Interviewer: The target is the bacterial small ribosomal subunit protein bS6.

Target sequence: MERKYEGCFLLKTELTDEENEQEISFIEGQISNNGGKIVNNEIWGKKYLAYPIKKKTEAFYYFVYFTALPDSLALITEGLRRRENILRYLFLQRKRFPDLEKKEQV

Starting binder: QEEEEDDVEVLYYDLPLFLNYILLLIDALEEGRGRYSRETIRNFLEAHRRLAREEGDPEELRRGRRVREKYFQ

Predicted structure:
């Protein structure tokens, strides 16, 4: 049974725009090539971290919303560990994506 | 079933990462560009609290409580 996931990725802030695009393309490729379907994404850019991560006080935030089988998530993440420019990530499994629709004004 | 809505399962995380994420969501909500409702973010904070208790992490419990007191009373 497919599940709904949000992926939150923290990239190094020292990357050029081209390097950011390369990492984003790699992340999306890992999802699509391992049975995921991307629903939406968001680039939030550089943000300060309230608590340091790997001694960094800021990170570049990228979000991707996708559906996948739970077993596919392990395959998606396996390729990500080789990317030095990806500091950290987490995934949320949710029942629905309600906030995507709330972005529109009625 | 309404009581099942907005359950969160967090994967491939650590507690400081999860709390940084929650704070980022709060900032976005206050700027009018949040993807999650205030109630949903509160549920994320409760999940962080539960996980910090399970891991026995008093520093993260203190951090999460401070966030709740500042933003959710």
């Amino acid at each position: 049974m497919e599940r709904k996931y949000e992926g939150c990725f923290l990239l190094k802030t020292e990357l050029t725009d081209e390097e950011n695009e390369q990492e984003i393309s790699f992340i999306e490729g890992q999802i699509s090539n391992n049975g995921g379907k991307i629903v939406n994404n968001e680039i939030w850019g550089k943000k300060y971290l309230a608590y340091p991560i790997k001694k960094k006080t800021e990170a570049f935030y990228y979000f991707v919303y996708f559906t996948a089988l739970p077993d596919s998530l392990a395959l998606i993440t396996e390729g990500l560990r080789r990317r030095e420019n990806i500091l950290r990530y987490l995934f949320l499994q949710r029942k629905r994506f309600p906030d995507l629709e709330k972005k529109e004004q009625v | 079933q309404e009581e099942e809505e907005d359950d969160v399962e967090v994967l491939y995380y650590d507690l400081p990462l999860f709390l940084n994420y929650i704070l980022l969501l709060i900032d976005a909500l206050e700027e009018g560009r949040g993807r999650y409702s205030r109630e949903t973010i509160r549920n994320f904070l409760e999940a962080h609290r539960r996980l910090a208790r399970e891991e026995g992490d008093p520093e993260e419990l203190r951090r999460g409580r401070r966030v709740r007191e500042k933003y959710f009373q």

Designer: All structures and binding outcomes here are computed by a model, not measured.

Interviewer: The first design combines L23→M and R63→Q. Binder L23 grazes the target's A50 and Y51, and R63 rests against Y51. Is that predicted to raise, lower or preserve binding?

Designer: Lower it, so the starting binder remains the template, meaning the best design so far. M23 settles against A50 and Q63 still meets Y51, but binder Y21 loses the target's L90 and L92. Weaker hydrophobic packing there may contribute.

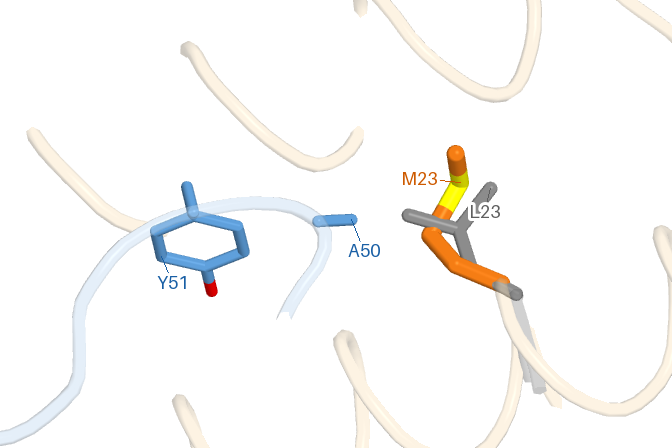
L23→M near target A50 and Y51, with the old side chain gray, the new one orange and target residues blue. Dashes in these pictures mark polar contacts in a single prediction; the description keeps to bonds found in a majority of the models.

Interviewer: How does D7→E with R33→E stack up against the template? D7 skims target Q93 and R94, while R33 sits near the similarly charged K47.

Designer: Behind it in predicted binding. E7 remains peripheral and E33 makes no lasting contact. Removing a repulsion ought to help, but binder Y21 again loses some packing, and the cause is unclear.

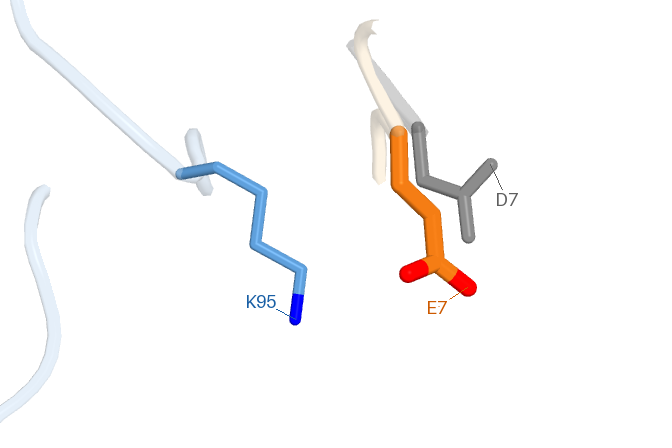
D7→E beside target K95.

Interviewer: Is V8→A with L19→I a predicted gain in affinity? V8 lies against target L92 and R94, and L19 against Y51.

Designer: No, it is about unchanged, and the template stays. A8 only brushes Q93 and R94, while I19 keeps Y51. Binder Y21 loses L90 and L92 here too, so that loss alone cannot explain the earlier declines.

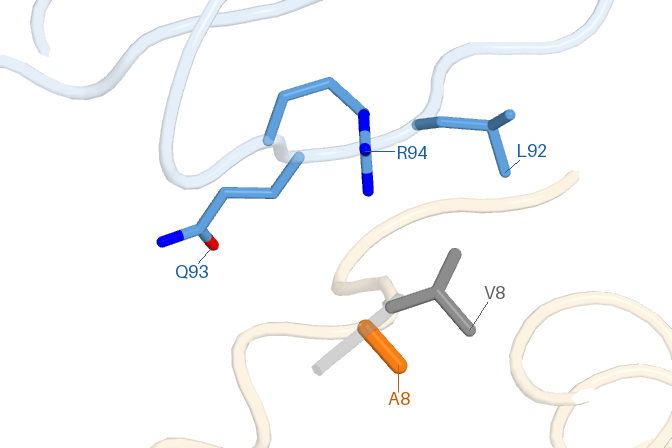
V8→A with target L92, Q93 and R94.

Interviewer: What does the model expect from V8→I with L25→Q? V8 has those same contacts, and L25, in the first helix, just reaches target W44.

Designer: Stronger binding, so both mutations enter the template. I8 lightly touches L92, Q93 and R94, Q25 skims the target's E6, W44 and F63, and binder R35 gains W44. Glutamine may suit this partly polar patch, though neither mutation can take sole credit.

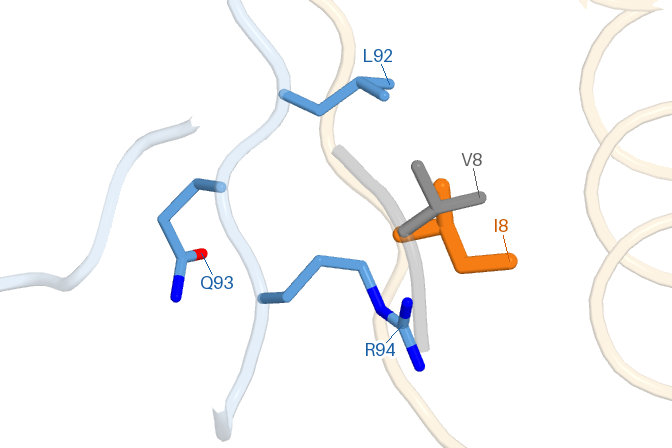
V8→I with target L92, Q93 and R94.

Interviewer: Where do V10→P and L11→V stand against the new template? Both are in the binder's strand, where V10 meets target L92 and L11 hydrogen-bonds to F91, backbone to backbone.

Designer: Behind it, by prediction. P10 keeps L92, and V11 keeps the bond while adding side-chain contact with F91. Proline lacks a backbone NH and may strain the strand, although the pairing survives.

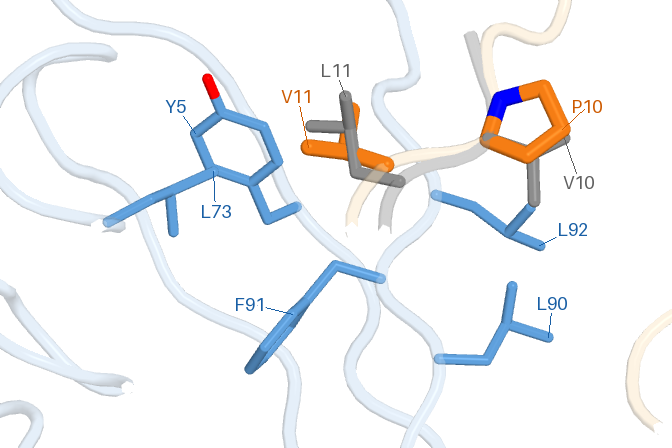
V10→P and L11→V near target L90, F91 and L92.

Interviewer: Does E3→Y with L19→F improve modelled affinity? E3 has no stable partner, and L19 leans on target Y51.

Designer: No, it stays about level, and neither is kept. Y3 finds no partner either, and F19 retains Y51. Position 19 seems to accept various hydrophobic shapes.

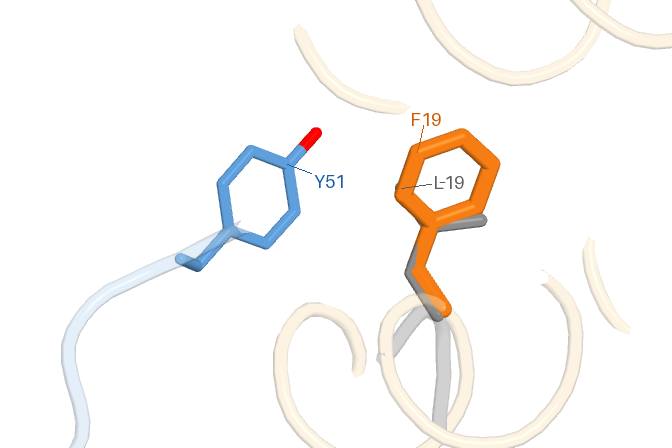
L19→F beside target Y51.

Interviewer: Next come L23→F and R35→Y. L23 now contacts target Y51. R35 forms salt bridges with the target's E6 and E42, hydrogen-bonds to Y65, and lies along W44, P98 and L100. Which way does predicted binding go?

Designer: Down. F23 shifts to A50. Y35 keeps much of the packing but loses the salt bridges and hydrogen bond, suggesting that this acidic patch prefers a positive charge.

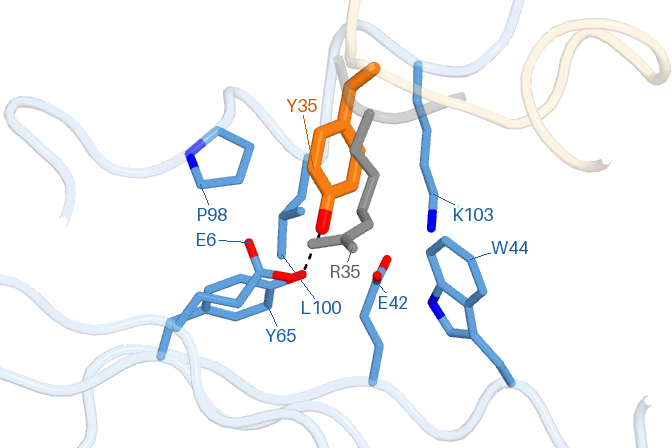
R35→Y among target E6, E42, W44, Y65, P98 and L100.

Interviewer: How does L11→S with N20→H compare? L11 pairs with target F91. N20 nestles against L49 and Y51 and hydrogen-bonds to the backbone of A50 and Y51.

Designer: It is predicted to trail the template. The hydrogen bonds persist, and H20 even adds packing with A50 and I53, so the contacts offer little explanation. Serine may give up useful hydrophobic bulk, or histidine may fit the target's loop less comfortably.

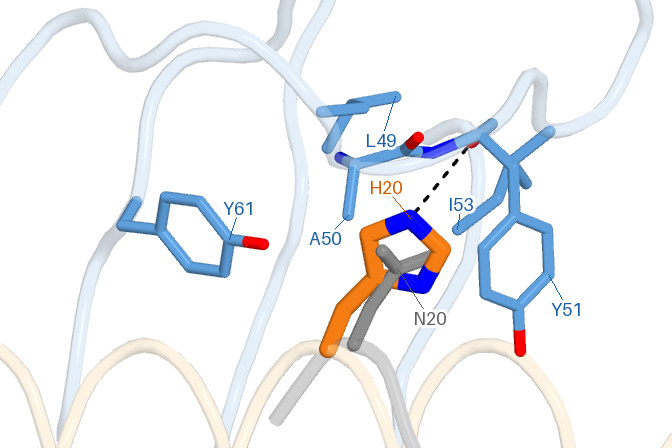
N20→H with target L49, A50, Y51 and I53.

Interviewer: Is F18→L with Y21→L an expected affinity gain? F18 grazes target L90 and L92. Y21 hydrogen-bonds to the target's E6 and also contacts C8, F63, L90 and L92.

Designer: No, a loss. L18 meets L90, but L21 touches only W44 and F63, and the bond to E6 is gone. Leucine probably cannot replace a ring that covers the target's sheet and delivers a hydroxyl to its glutamate.

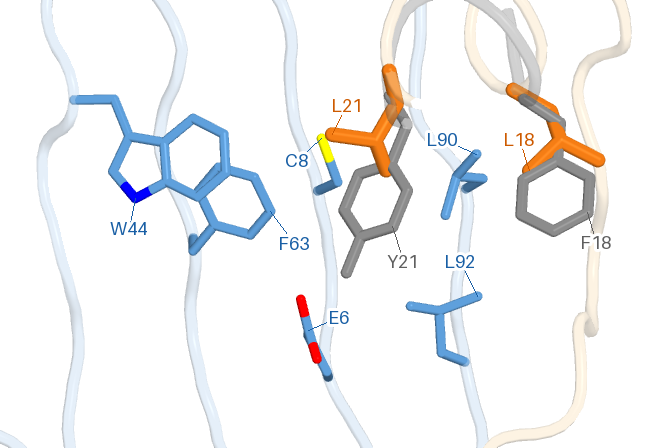
Y21→L and F18→L near target E6, W44, F63, L90 and L92.

Interviewer: Take D6→E with R68→Y, where neither binder residue holds a steady contact in the template. Does computed binding rise, fall or hold?

Designer: It holds, and the template is unchanged. E6 on the binder reaches target K95, while Y68 stays out of contact. A contact from a presumably flexible loop seems to add little.

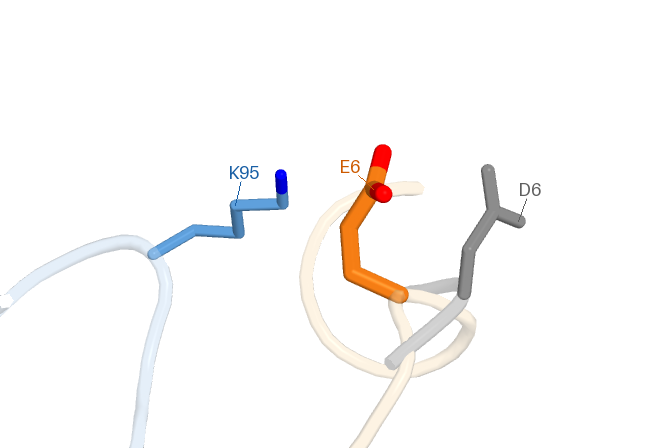
Binder D6→E beside target K95.

Interviewer: How does Y12→F with Q25→L measure up? Y12 sits against target L73, T77, Y89 and F91, and Q25 skims E6, W44 and F63.

Designer: Below the template in predicted binding. F12 keeps the same neighbors, while L25 only brushes W44. Undoing the earlier glutamine mutation is a plausible cause, but the missing tyrosine hydroxyl could matter too.

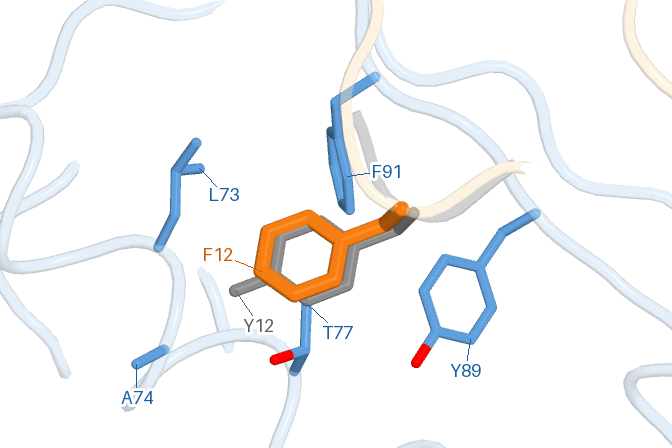
Y12→F with target L73, T77, Y89 and F91.

Interviewer: Would N20→W with R63→I gain affinity in the model? N20 bonds to the backbone of target A50 and Y51, and R63 touches Y51.

Designer: No, it loses a great deal. W20 spreads across Y48 through Y51 and hydrogen-bonds to Y61, but the backbone bonds vanish. I63 loses contact, as does binder L19 with Y51. The large ring probably disrupts a close fit around this loop.

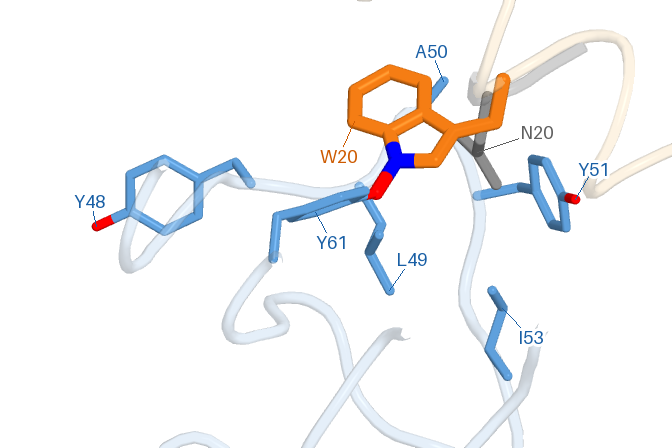
N20→W with target Y48, L49, A50, Y51 and Y61.

Interviewer: What is the predicted effect of L23→W with R35→H? L23 contacts target Y51, and R35 bridges to E6 and E42.

Designer: Weaker binding. W23 moves to A50, and binder N20 loses packing with Y51. H35 hydrogen-bonds to E42 but forms no salt bridge. As with tyrosine, a largely neutral side chain seems a poor substitute for arginine.

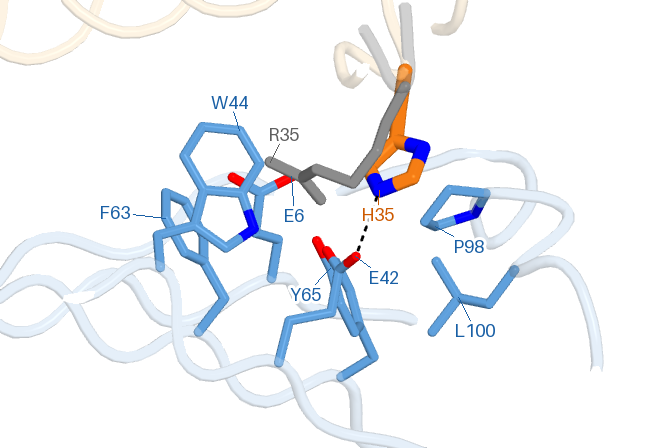
R35→H among target E6, E42, P98 and L100.

Interviewer: Where does Y21→W with E31→Q land? Y21 spans the target's sheet and bonds to its E6, while E31 has no regular contact.

Designer: Behind the template, the model predicts. Q31 is also unengaged, which points toward position 21. W21 keeps the hydrogen bond but loses L90, and binder Y36 loses packing with target E6. Tyrosine's shape apparently fits better.

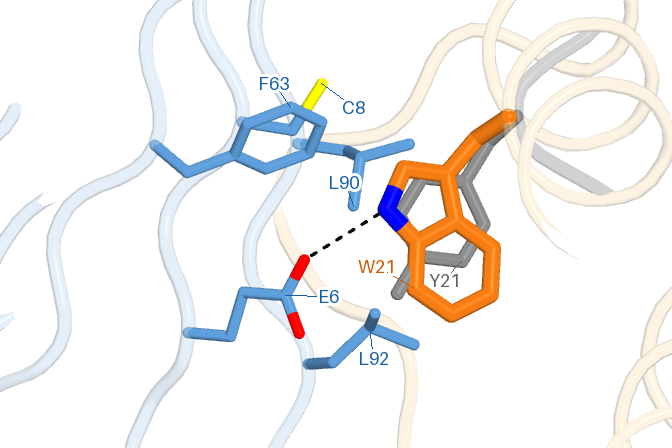
Y21→W with target E6, C8, F63, L90 and L92.

Interviewer: Is E3→I with Q25→F a predicted gain? E3 is away from the interface, and Q25 lightly touches target E6, W44 and F63.

Designer: No, affinity is expected to drop. I3 makes no contact. F25 presses against W44 and F63 but no longer reaches E6, and binder Y36 again loses packing there. Together with the leucine result, this suggests a polar residue suits position 25.

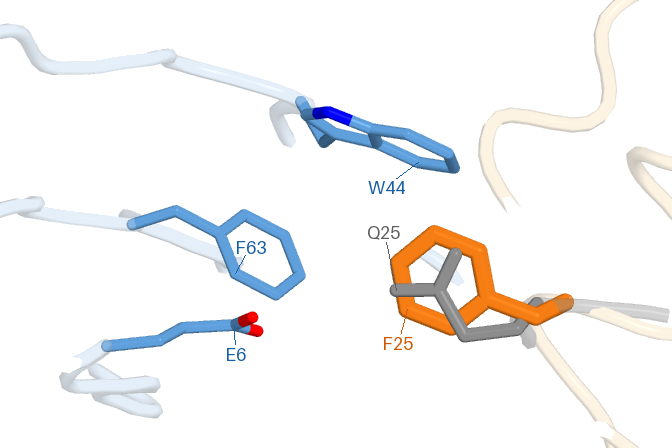
Q25→F with target E6, W44 and F63.

Interviewer: Does E5→S with D7→H raise, lower or preserve modelled binding? E5 has no steady partner, and D7 now skims target Q93 and K95.

Designer: It raises it, and both mutations join the template. S5 remains free, H7 brushes Q93 and R94, and binder R35 loses L100, so the contacts don't account for the gain. Trimming negative charge from the acidic N-terminal stretch might help, but that is a guess.

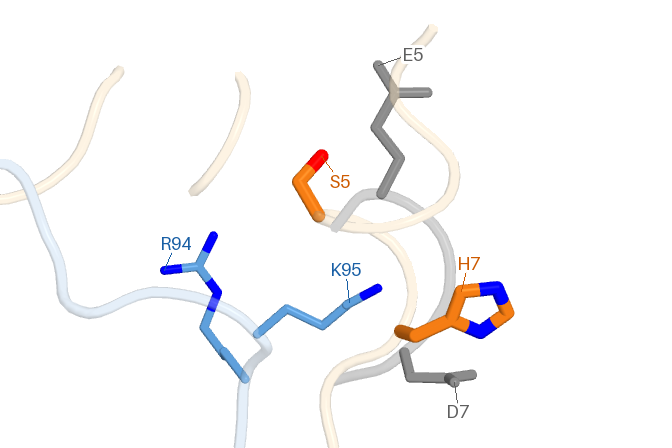
D7→H and E5→S near target R94 and K95.

Interviewer: How does L11→V with Y12→V fare against this template? L11 pairs with target F91, and Y12 contacts L73, T77, Y89 and F91.

Designer: Far behind in predicted binding. V11 keeps its pairing and touches L73. V12 adds a backbone bond to F91 but loses L73 and T77. Valine is probably too short to span from the target's strand to its helix, though the mutation at 11 may share the cost.

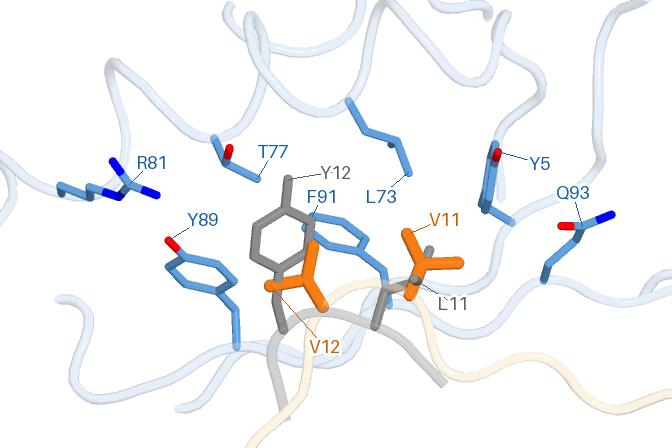
Y12→V and L11→V near target L73, T77, Y89 and F91.

Interviewer: Is L23→F with A28→H expected to improve affinity? L23 rests on target Y51, and A28 on W44.

Designer: No, the predicted loss is large. F23 again moves to A50, while H28 stays against W44. The earlier design with F23 fell less, hinting that histidine crowds a space suited to alanine, but the template and partner mutation differ.

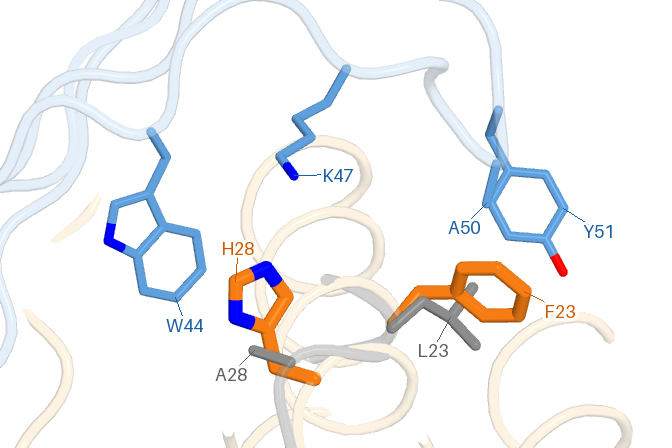
L23→F and A28→H near target W44, A50 and Y51.

Interviewer: Which design is best overall?

Designer: The one carrying E5→S, D7→H, V8→I and L25→Q. It has a confidently modelled interface and far better predicted binding than the start.

Final binder: QEEESDHIEVLYYDLPLFLNYILLQIDALEEGRGRYSRETIRNFLEAHRRLAREEGDPEELRRGRRVREKYFQ

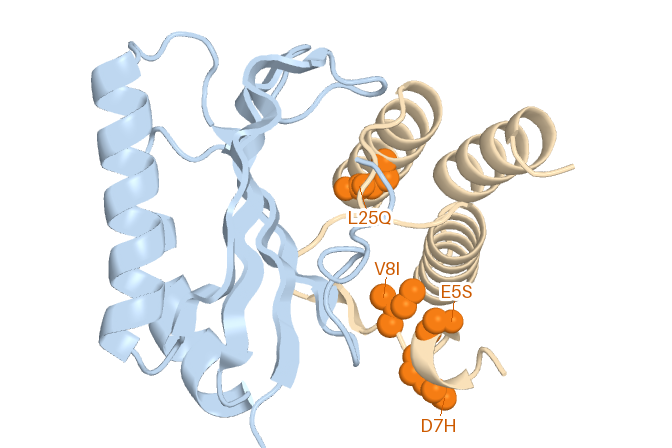
The final complex, with the target pale blue, the binder pale orange and side chains that differ from the start as orange spheres.

Interviewer: So what does this target want from a binder?

Designer: The predictions favor a short strand, with binder E9 and L11 pairing to target Q93 and F91, followed by an aromatic Y12 that reaches L73 and T77. The first helix covers the target's sheet with hydrophobic L17 and L24, and with Y21, whose hydroxyl meets target E6. It also presents a compact, polar N20 to the backbone of A50 and Y51, L23 to Y51, and polar Q25 and small A28 to W44. Beyond the helix, R35 supplies a positive charge for the target's E42.

Binder positions 8 and 19 appear tolerant of different hydrophobic residues, and a less acidic N-terminus may help. The predictions disfavor proline in the strand, smaller residues at 11 and 12, bulky rings at 20, 23 and 28, hydrophobic residues at 25, and replacing Y21 or R35. Because the mutations come in pairs, each preference is an inference.